Client: The target is the DUF3298 domain-containing protein from Anaerotignum sp.

Target sequence: DKDIQVYVDYDVKSETNDQVSFVLKAYNNMVSADYIYECFNVDLKDNSEITLEELLGPDYIDIVNESIKKQIAADDSGLYFDEDMGGFTTITPETKFYINEAGNPVIVF

Starting minibinder: MSESERARERALEEAAAEFQRALDESAEKLRKGLKKMSIDDDSREFILKLAAEALSKFDKEFLAELEKIYDEYDEED

In silico complex, binder last:
């Protein structure tokens, strides 16, 4: 009975002479209520992917976790826990992110 | 298999086909967008390769979820 709704698109989050960051996102209403994402952060000098560890150093997991927890505490953390996250604990090396125009990583859940 | 089950299976197959068309269109849209950017051919091909791998991943994930939905409907009958 539902109309089929399928959307796939991309968005360039930042671009410099040496670097591009973009996101692919996809949605199929017959399968899920949520979009799924893939993020790409490309070093144009050697055609490689940029990692959070390259951006933030070997302590990147702790750095990002602390930043996220501060943001949750500054917002309505009770509501945030009640929705999709089930309580945030940690990022992993597989955590998706893009790089914004200021050069900062933005985590995608 | 009932008419309702057959109609649902057709709808799921149609969704998969529509998704495949959307993936193809997105890849072409990205190729056109990359041509407008000031990047060289090697970098453009690298980015398109990354995008193709991700689009394949989207397809695989959606197909896996469609199979779960199909199995659920069979169990209800």
């Amino acid at each position: 009975d539902k109309d089929i709704q399928v959307y796939v698109d991309y968005d360039v989050k930042s671009e410099t002479n040496d670097q591009v960051s973009f996101v692919l996102k996809a949605y199929n209403n017959m399968v899920s209520a949520d979009y799924i994402y893939e993020c790409f952060n490309v070093d144009l000098k050697d055609n490689s992917e940029i990692t959070l560890e390259e951006l933030l150093g070997p302590d990147y997991i702790d750095i990002v976790n602390e930043s996220i927890k501060k943001q949750i505490a500054a917002d309505d953390s009770g509501l945030y826990f009640d929705e999709d996250m089930g309580g945030f604990t940690t990022i992993t090396p597989e955590t998706k992110f893009y790089i914004n125009e200021a050069g900062n990583p933005v985590i995608v859940f | 298999m009932s008419e309702s089950e057959r109609a649902r299976e057709r709808a799921l197959e149609e969704a998969a086909a529509e998704f495949q068309r959307a993936l193809d269109e997105s890849a072409e849209k990205l190729r056109k967008g990359l041509k407008k950017m000031s990047i060289d051919d090697d970098s453009r091909e690298f980015i398109l390769k990354l995008a193709a791998e991700a689009l394949s991943k989207f397809d695989k994930e959606f197909l896996a979820e469609l199979e779960k939905i199909y199995d659920e409907y069979d169990e209800e009958d």

All structures and binding changes here are computed predictions, not measurements.

The first mutant swaps binder L30→F, where leucine touches target Y10. What happens?

Consultant: It is predicted to be neutral, so the starting design remains the current lead. The ring keeps target Y10 and reaches target F22, but binder L55 loses target L24.

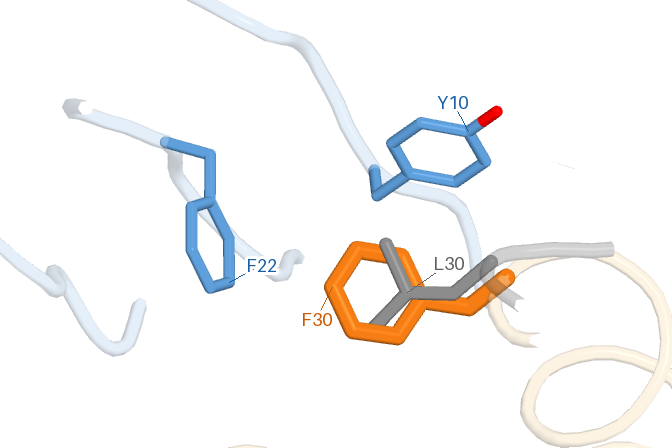
L30→F beside target Y10 and F22, with the old side chain gray, the new one orange and target residues blue. Each close-up shows one of several predicted models, with close polar atoms joined by dashes; the text counts only contacts that most of the models share.

Client: What about I47→L with I69→W? I47 rests against target V20, F22 and V42; I69 grazes target M30 and V31.

Consultant: Computed binding goes down. Leucine keeps the same partners and tryptophan meets target M30, while the binder's first helix loses contacts. Either swap could be responsible.

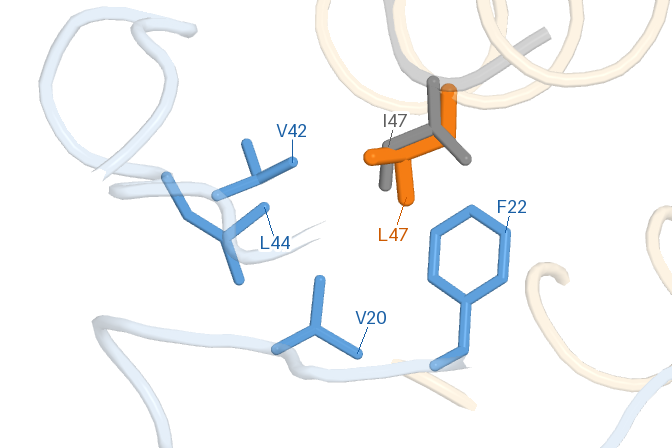
I47→L among target V20, F22, V42 and L44.

Client: And S43→A with A54→Y? S43 hydrogen-bonds to target N47, and A54 faces target E38 and F40.

Consultant: That brings a large predicted loss. The hydrogen bond disappears, and tyrosine adds target L24. The missing bond, crowding by the ring, or both may be to blame.

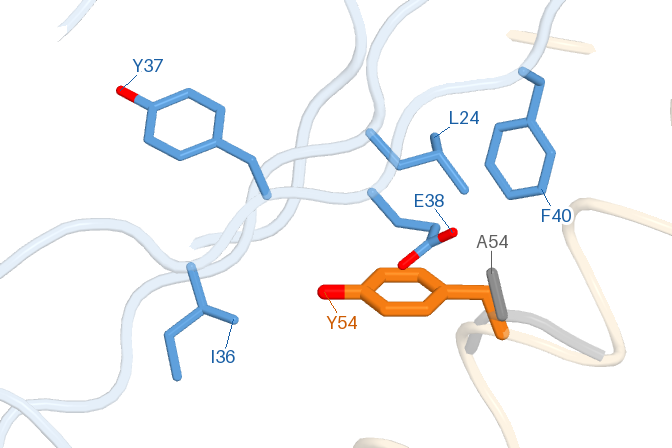
A54→Y near target L24, E38 and F40.

Client: Suppose L30→F returns with A51→F, where alanine in the second helix only brushes target L24?

Consultant: Predicted binding is stronger, making this the current lead. Binder F30 touches target Y10 and F22, while F51 covers target L24 and F40. Since L30→F alone is neutral, F51 probably helps by filling hydrophobic space, perhaps together with F30.

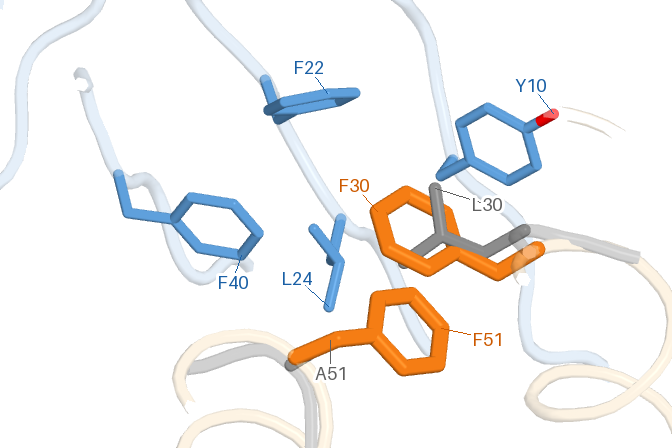
L30→F and A51→F with target Y10, F22, L24 and F40.

Client: How about I39→S with L50→F? Loop residue I39 contacts target L44; L50 lies against target F40 and E49.

Consultant: Computed binding drops sharply. Serine has no lasting contact, phenylalanine meets target L24 and F40, and the binder sits differently. Losing a hydrophobic anchor or adding bulk could each displace it.

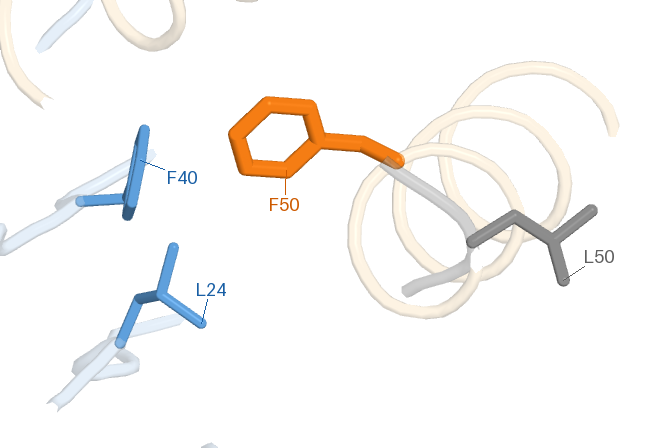
L50→F near target L24 and F40, with the old binder overlaid on the new pose.

Client: And E18→D with A54→T? E18 touches target I4, and A54 touches target E38.

Consultant: The pair is predicted to be harmful. The shorter aspartate trades target I4 for V6, and threonine adds target L24 and F40. These contacts offer no clear explanation.

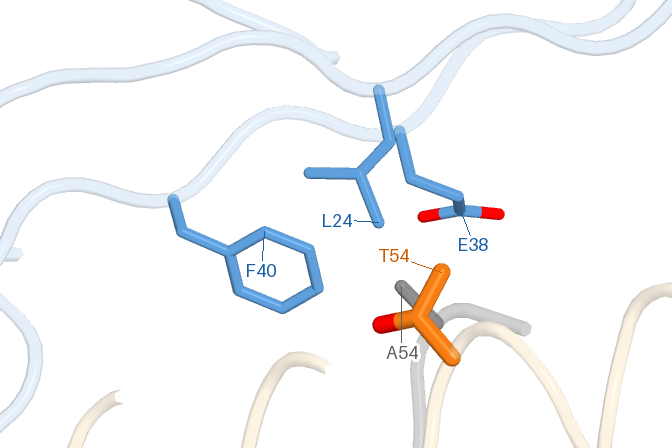
A54→T beside target L24, E38 and F40.

Client: What of L55→Y with F62→Y? L55 skims target V8 and L24; F62 lies across target A26, Y27, N28, V31 and I36.

Consultant: Predicted binding hardly changes. Y55 settles against target V8 and L24, and Y62 adds hydrogen bonds to the target backbone at A26 through N28. Those may merely repay the cost of taking hydroxyls out of water.

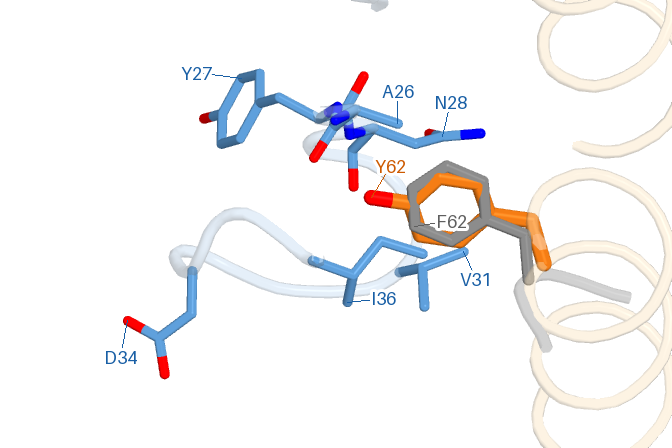
F62→Y with target A26, Y27, N28, V31 and I36.

Client: Consider M37→E with F58→H. Loop residue M37 touches target E15 and F22; F58 spans target L24 to A26 and I36 to E38.

Consultant: This is predicted to be strongly deleterious. Glutamate finds no stable partner, and histidine keeps only target I36 and E38, hydrogen-bonding to the latter. Both swaps surrender hydrophobic contact, a plausible cause.

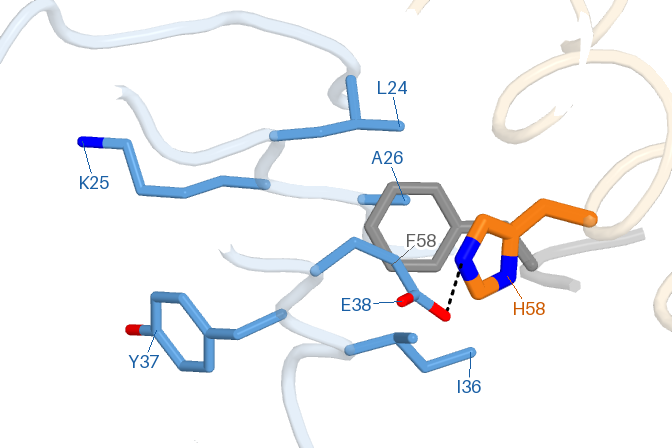
F58→H against target L24 to A26 and I36 to E38.

Client: What if F58→L, at that same site, comes with K57→A? K57 forms a salt bridge with target E38.

Consultant: Together they are predicted to be harmless. The bridge goes, while leucine holds target L24, A26 and I36. This suggests the bridge is dispensable and a smaller hydrophobic residue can serve.

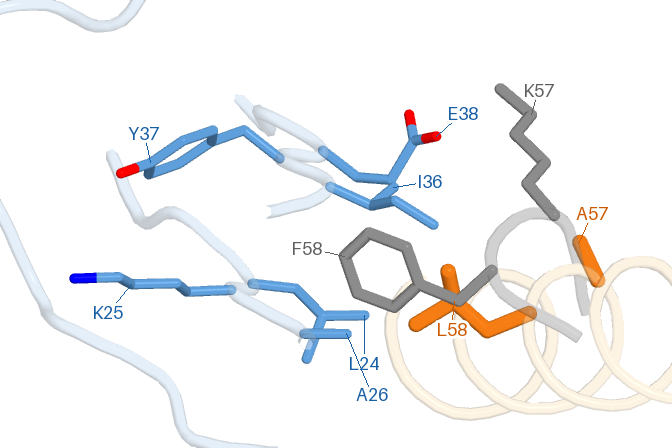
F58→L and K57→A near target L24, A26, I36 and E38.

Client: And E18→Q with F58→P? E18 contacts target I4, while F58 bridges those two target strands.

Consultant: Predicted binding is much weaker. Glutamine scarcely reaches target I4, and proline makes no sustained contact. Proline may also disrupt the helix, though its effect is not isolated.

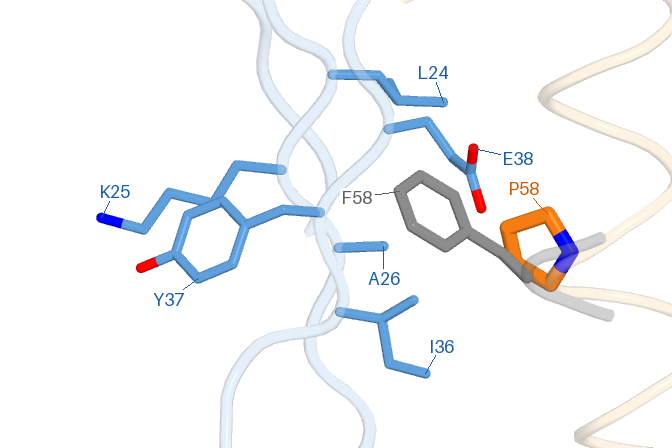
F58→P facing target L24 to A26 and I36 to E38.

Client: What does S43→Y do alone, replacing the serine that hydrogen-bonds to target N47?

Consultant: Computed binding falls steeply. Tyrosine touches target L44 and N47 and bonds to the L44 backbone instead, while binder I39 loses L44. The ring may be too bulky for this corner.

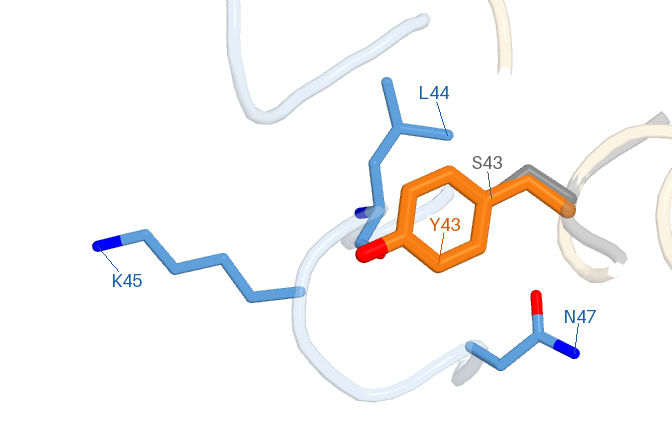
S43→Y beside target L44, K45 and N47.

Client: And D42→E, where aspartate is only just in reach of target N47?

Consultant: The swap is predicted to be neutral. Glutamate stays equally peripheral and keeps the charge, so presumably little changes.

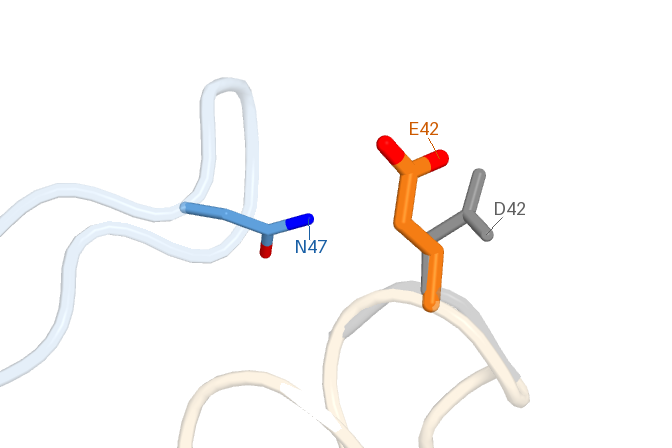
D42→E near target N47.

Client: How about S43→R with I47→E? S43 bonds to target N47; I47 nestles against target F22, F40 and V42.

Consultant: The predicted loss is large. Arginine gains a salt bridge with target E15 and a bond to the target T16 backbone, but glutamate leaves the hydrophobic patch and sits near E15 too. Lost packing and repulsion may outweigh the new bonds.

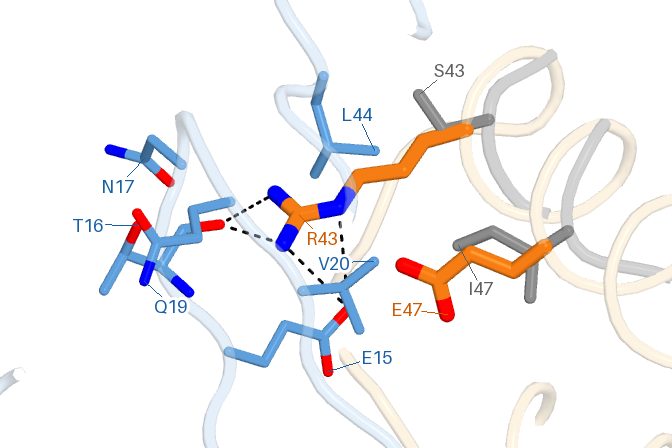
S43→R and I47→E near target E15, T16 and L44, with the old binder overlaid on the new pose.

Client: What about A54→T by itself, where alanine touches target E38?

Consultant: Computed binding stays about level. Threonine adds target L24 and seems tolerated, so the earlier loss with E18→D likely comes from that swap or the combination.

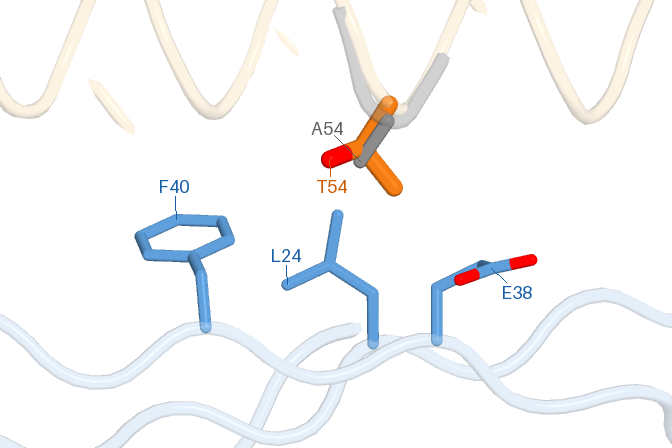
A54→T with target L24, E38 and F40.

Client: And F62→L, replacing the ring that covers target A26 through N28, V31 and I36?

Consultant: Predicted binding is weaker. Leucine retains only target V31, suggesting this broad surface suits an aromatic ring.

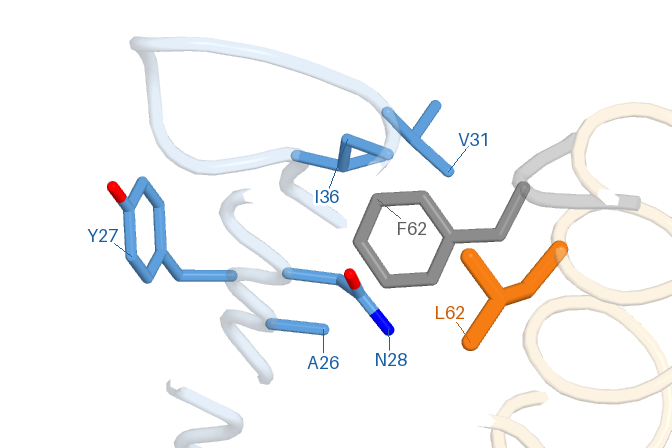
F62→L near target A26, Y27, N28, V31 and I36.

Client: What happens with A54→G, again at the alanine against target E38?

Consultant: It is predicted to be beneficial and joins the current lead. Glycine only grazes target L24, E38 and F40, while binder L12 gains target M30 and A15 gains target I4. Removing the methyl may let the helices settle differently, but other contacts vanish, so the reason is uncertain.

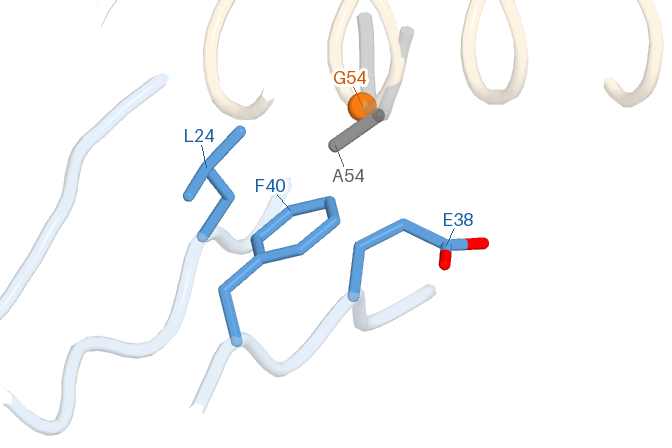
A54→G facing target L24, E38 and F40.

Client: And A22→F with E65→Q? Binder A22 touches target V8, and E65 touches target V31.

Consultant: Computed binding goes up, and both swaps enter the current lead. Phenylalanine stretches along target V6, Y7 and V8; glutamine hydrogen-bonds to target N28 and contacts M30. Wider strand coverage and the new bond could each contribute.

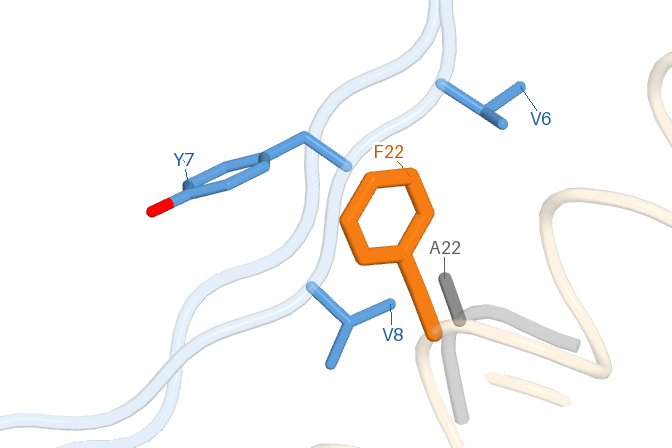
A22→F along target V6, Y7 and V8.

Client: What about E61→V? E61 leans on target I36, close to the like charge of target E38.

Consultant: It is predicted to be very harmful. Valine keeps target I36 and removes the apparent repulsion, so local contacts don't explain this. Its lower helix propensity may matter, and binder L12 loses target I4 and M30.

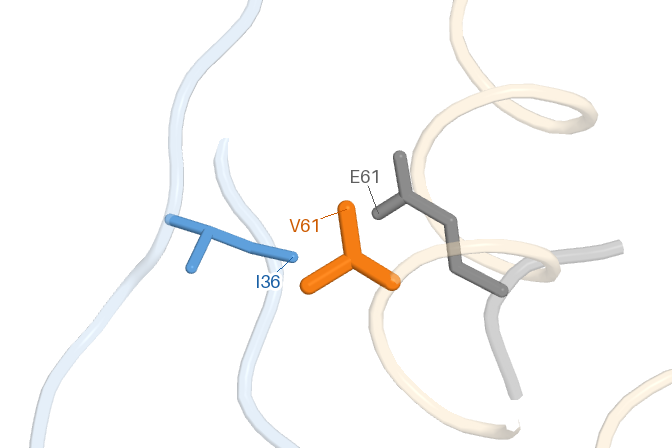
E61→V beside target I36.

Client: Which design is best overall?

Consultant: The one carrying A22→F, L30→F, A51→F, A54→G and E65→Q. Its predicted binding is far stronger than the starting design's, and its interface is modelled with confidence.

Final sequence: MSESERARERALEEAAAEFQRFLDESAEKFRKGLKKMSIDDDSREFILKLFAEGLSKFDKEFLAQLEKIYDEYDEED

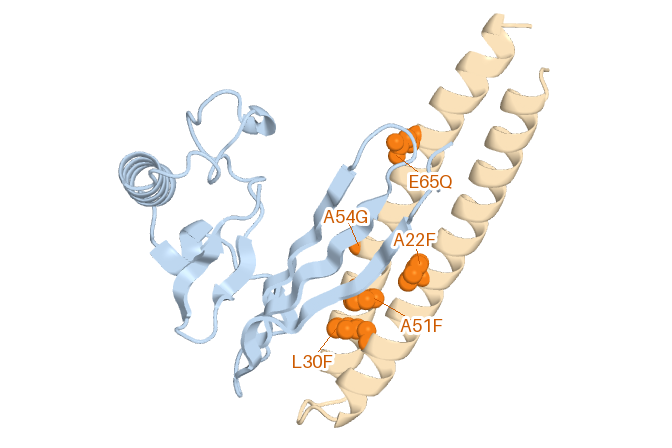
The final complex, with the target pale blue, the binder pale orange and side chains changed from the start as orange spheres.

Client: So what does this target want from a binder?

Consultant: The predictions favor hydrophobic coverage of its strands. On the binder's first helix, F19 and F22 cover target V6 and V8. Binder F30 and F51 share target Y10 and F22, while F46, I47 and L50 cover the region around target F40 and V42. Binder position 58 suits phenylalanine or apparently leucine, and 62 prefers an aromatic ring.

They also favor small residues at two binder sites: serine at 43, bonding to target N47, and glycine at 54. Keep glutamate at 61. Glutamine at 65 bonds to target N28, though its benefit is not separated from that of A22→F.

Avoid tyrosine at 43, valine at 61 and leucine at 62. Paired swaps also caution against polar residues at 37, 39 and 47, aromatic rings at 50 and 54, and histidine or proline at 58. Extra hydrogen bonds or salt bridges do not reliably raise predicted binding, especially when hydrophobic packing is lost.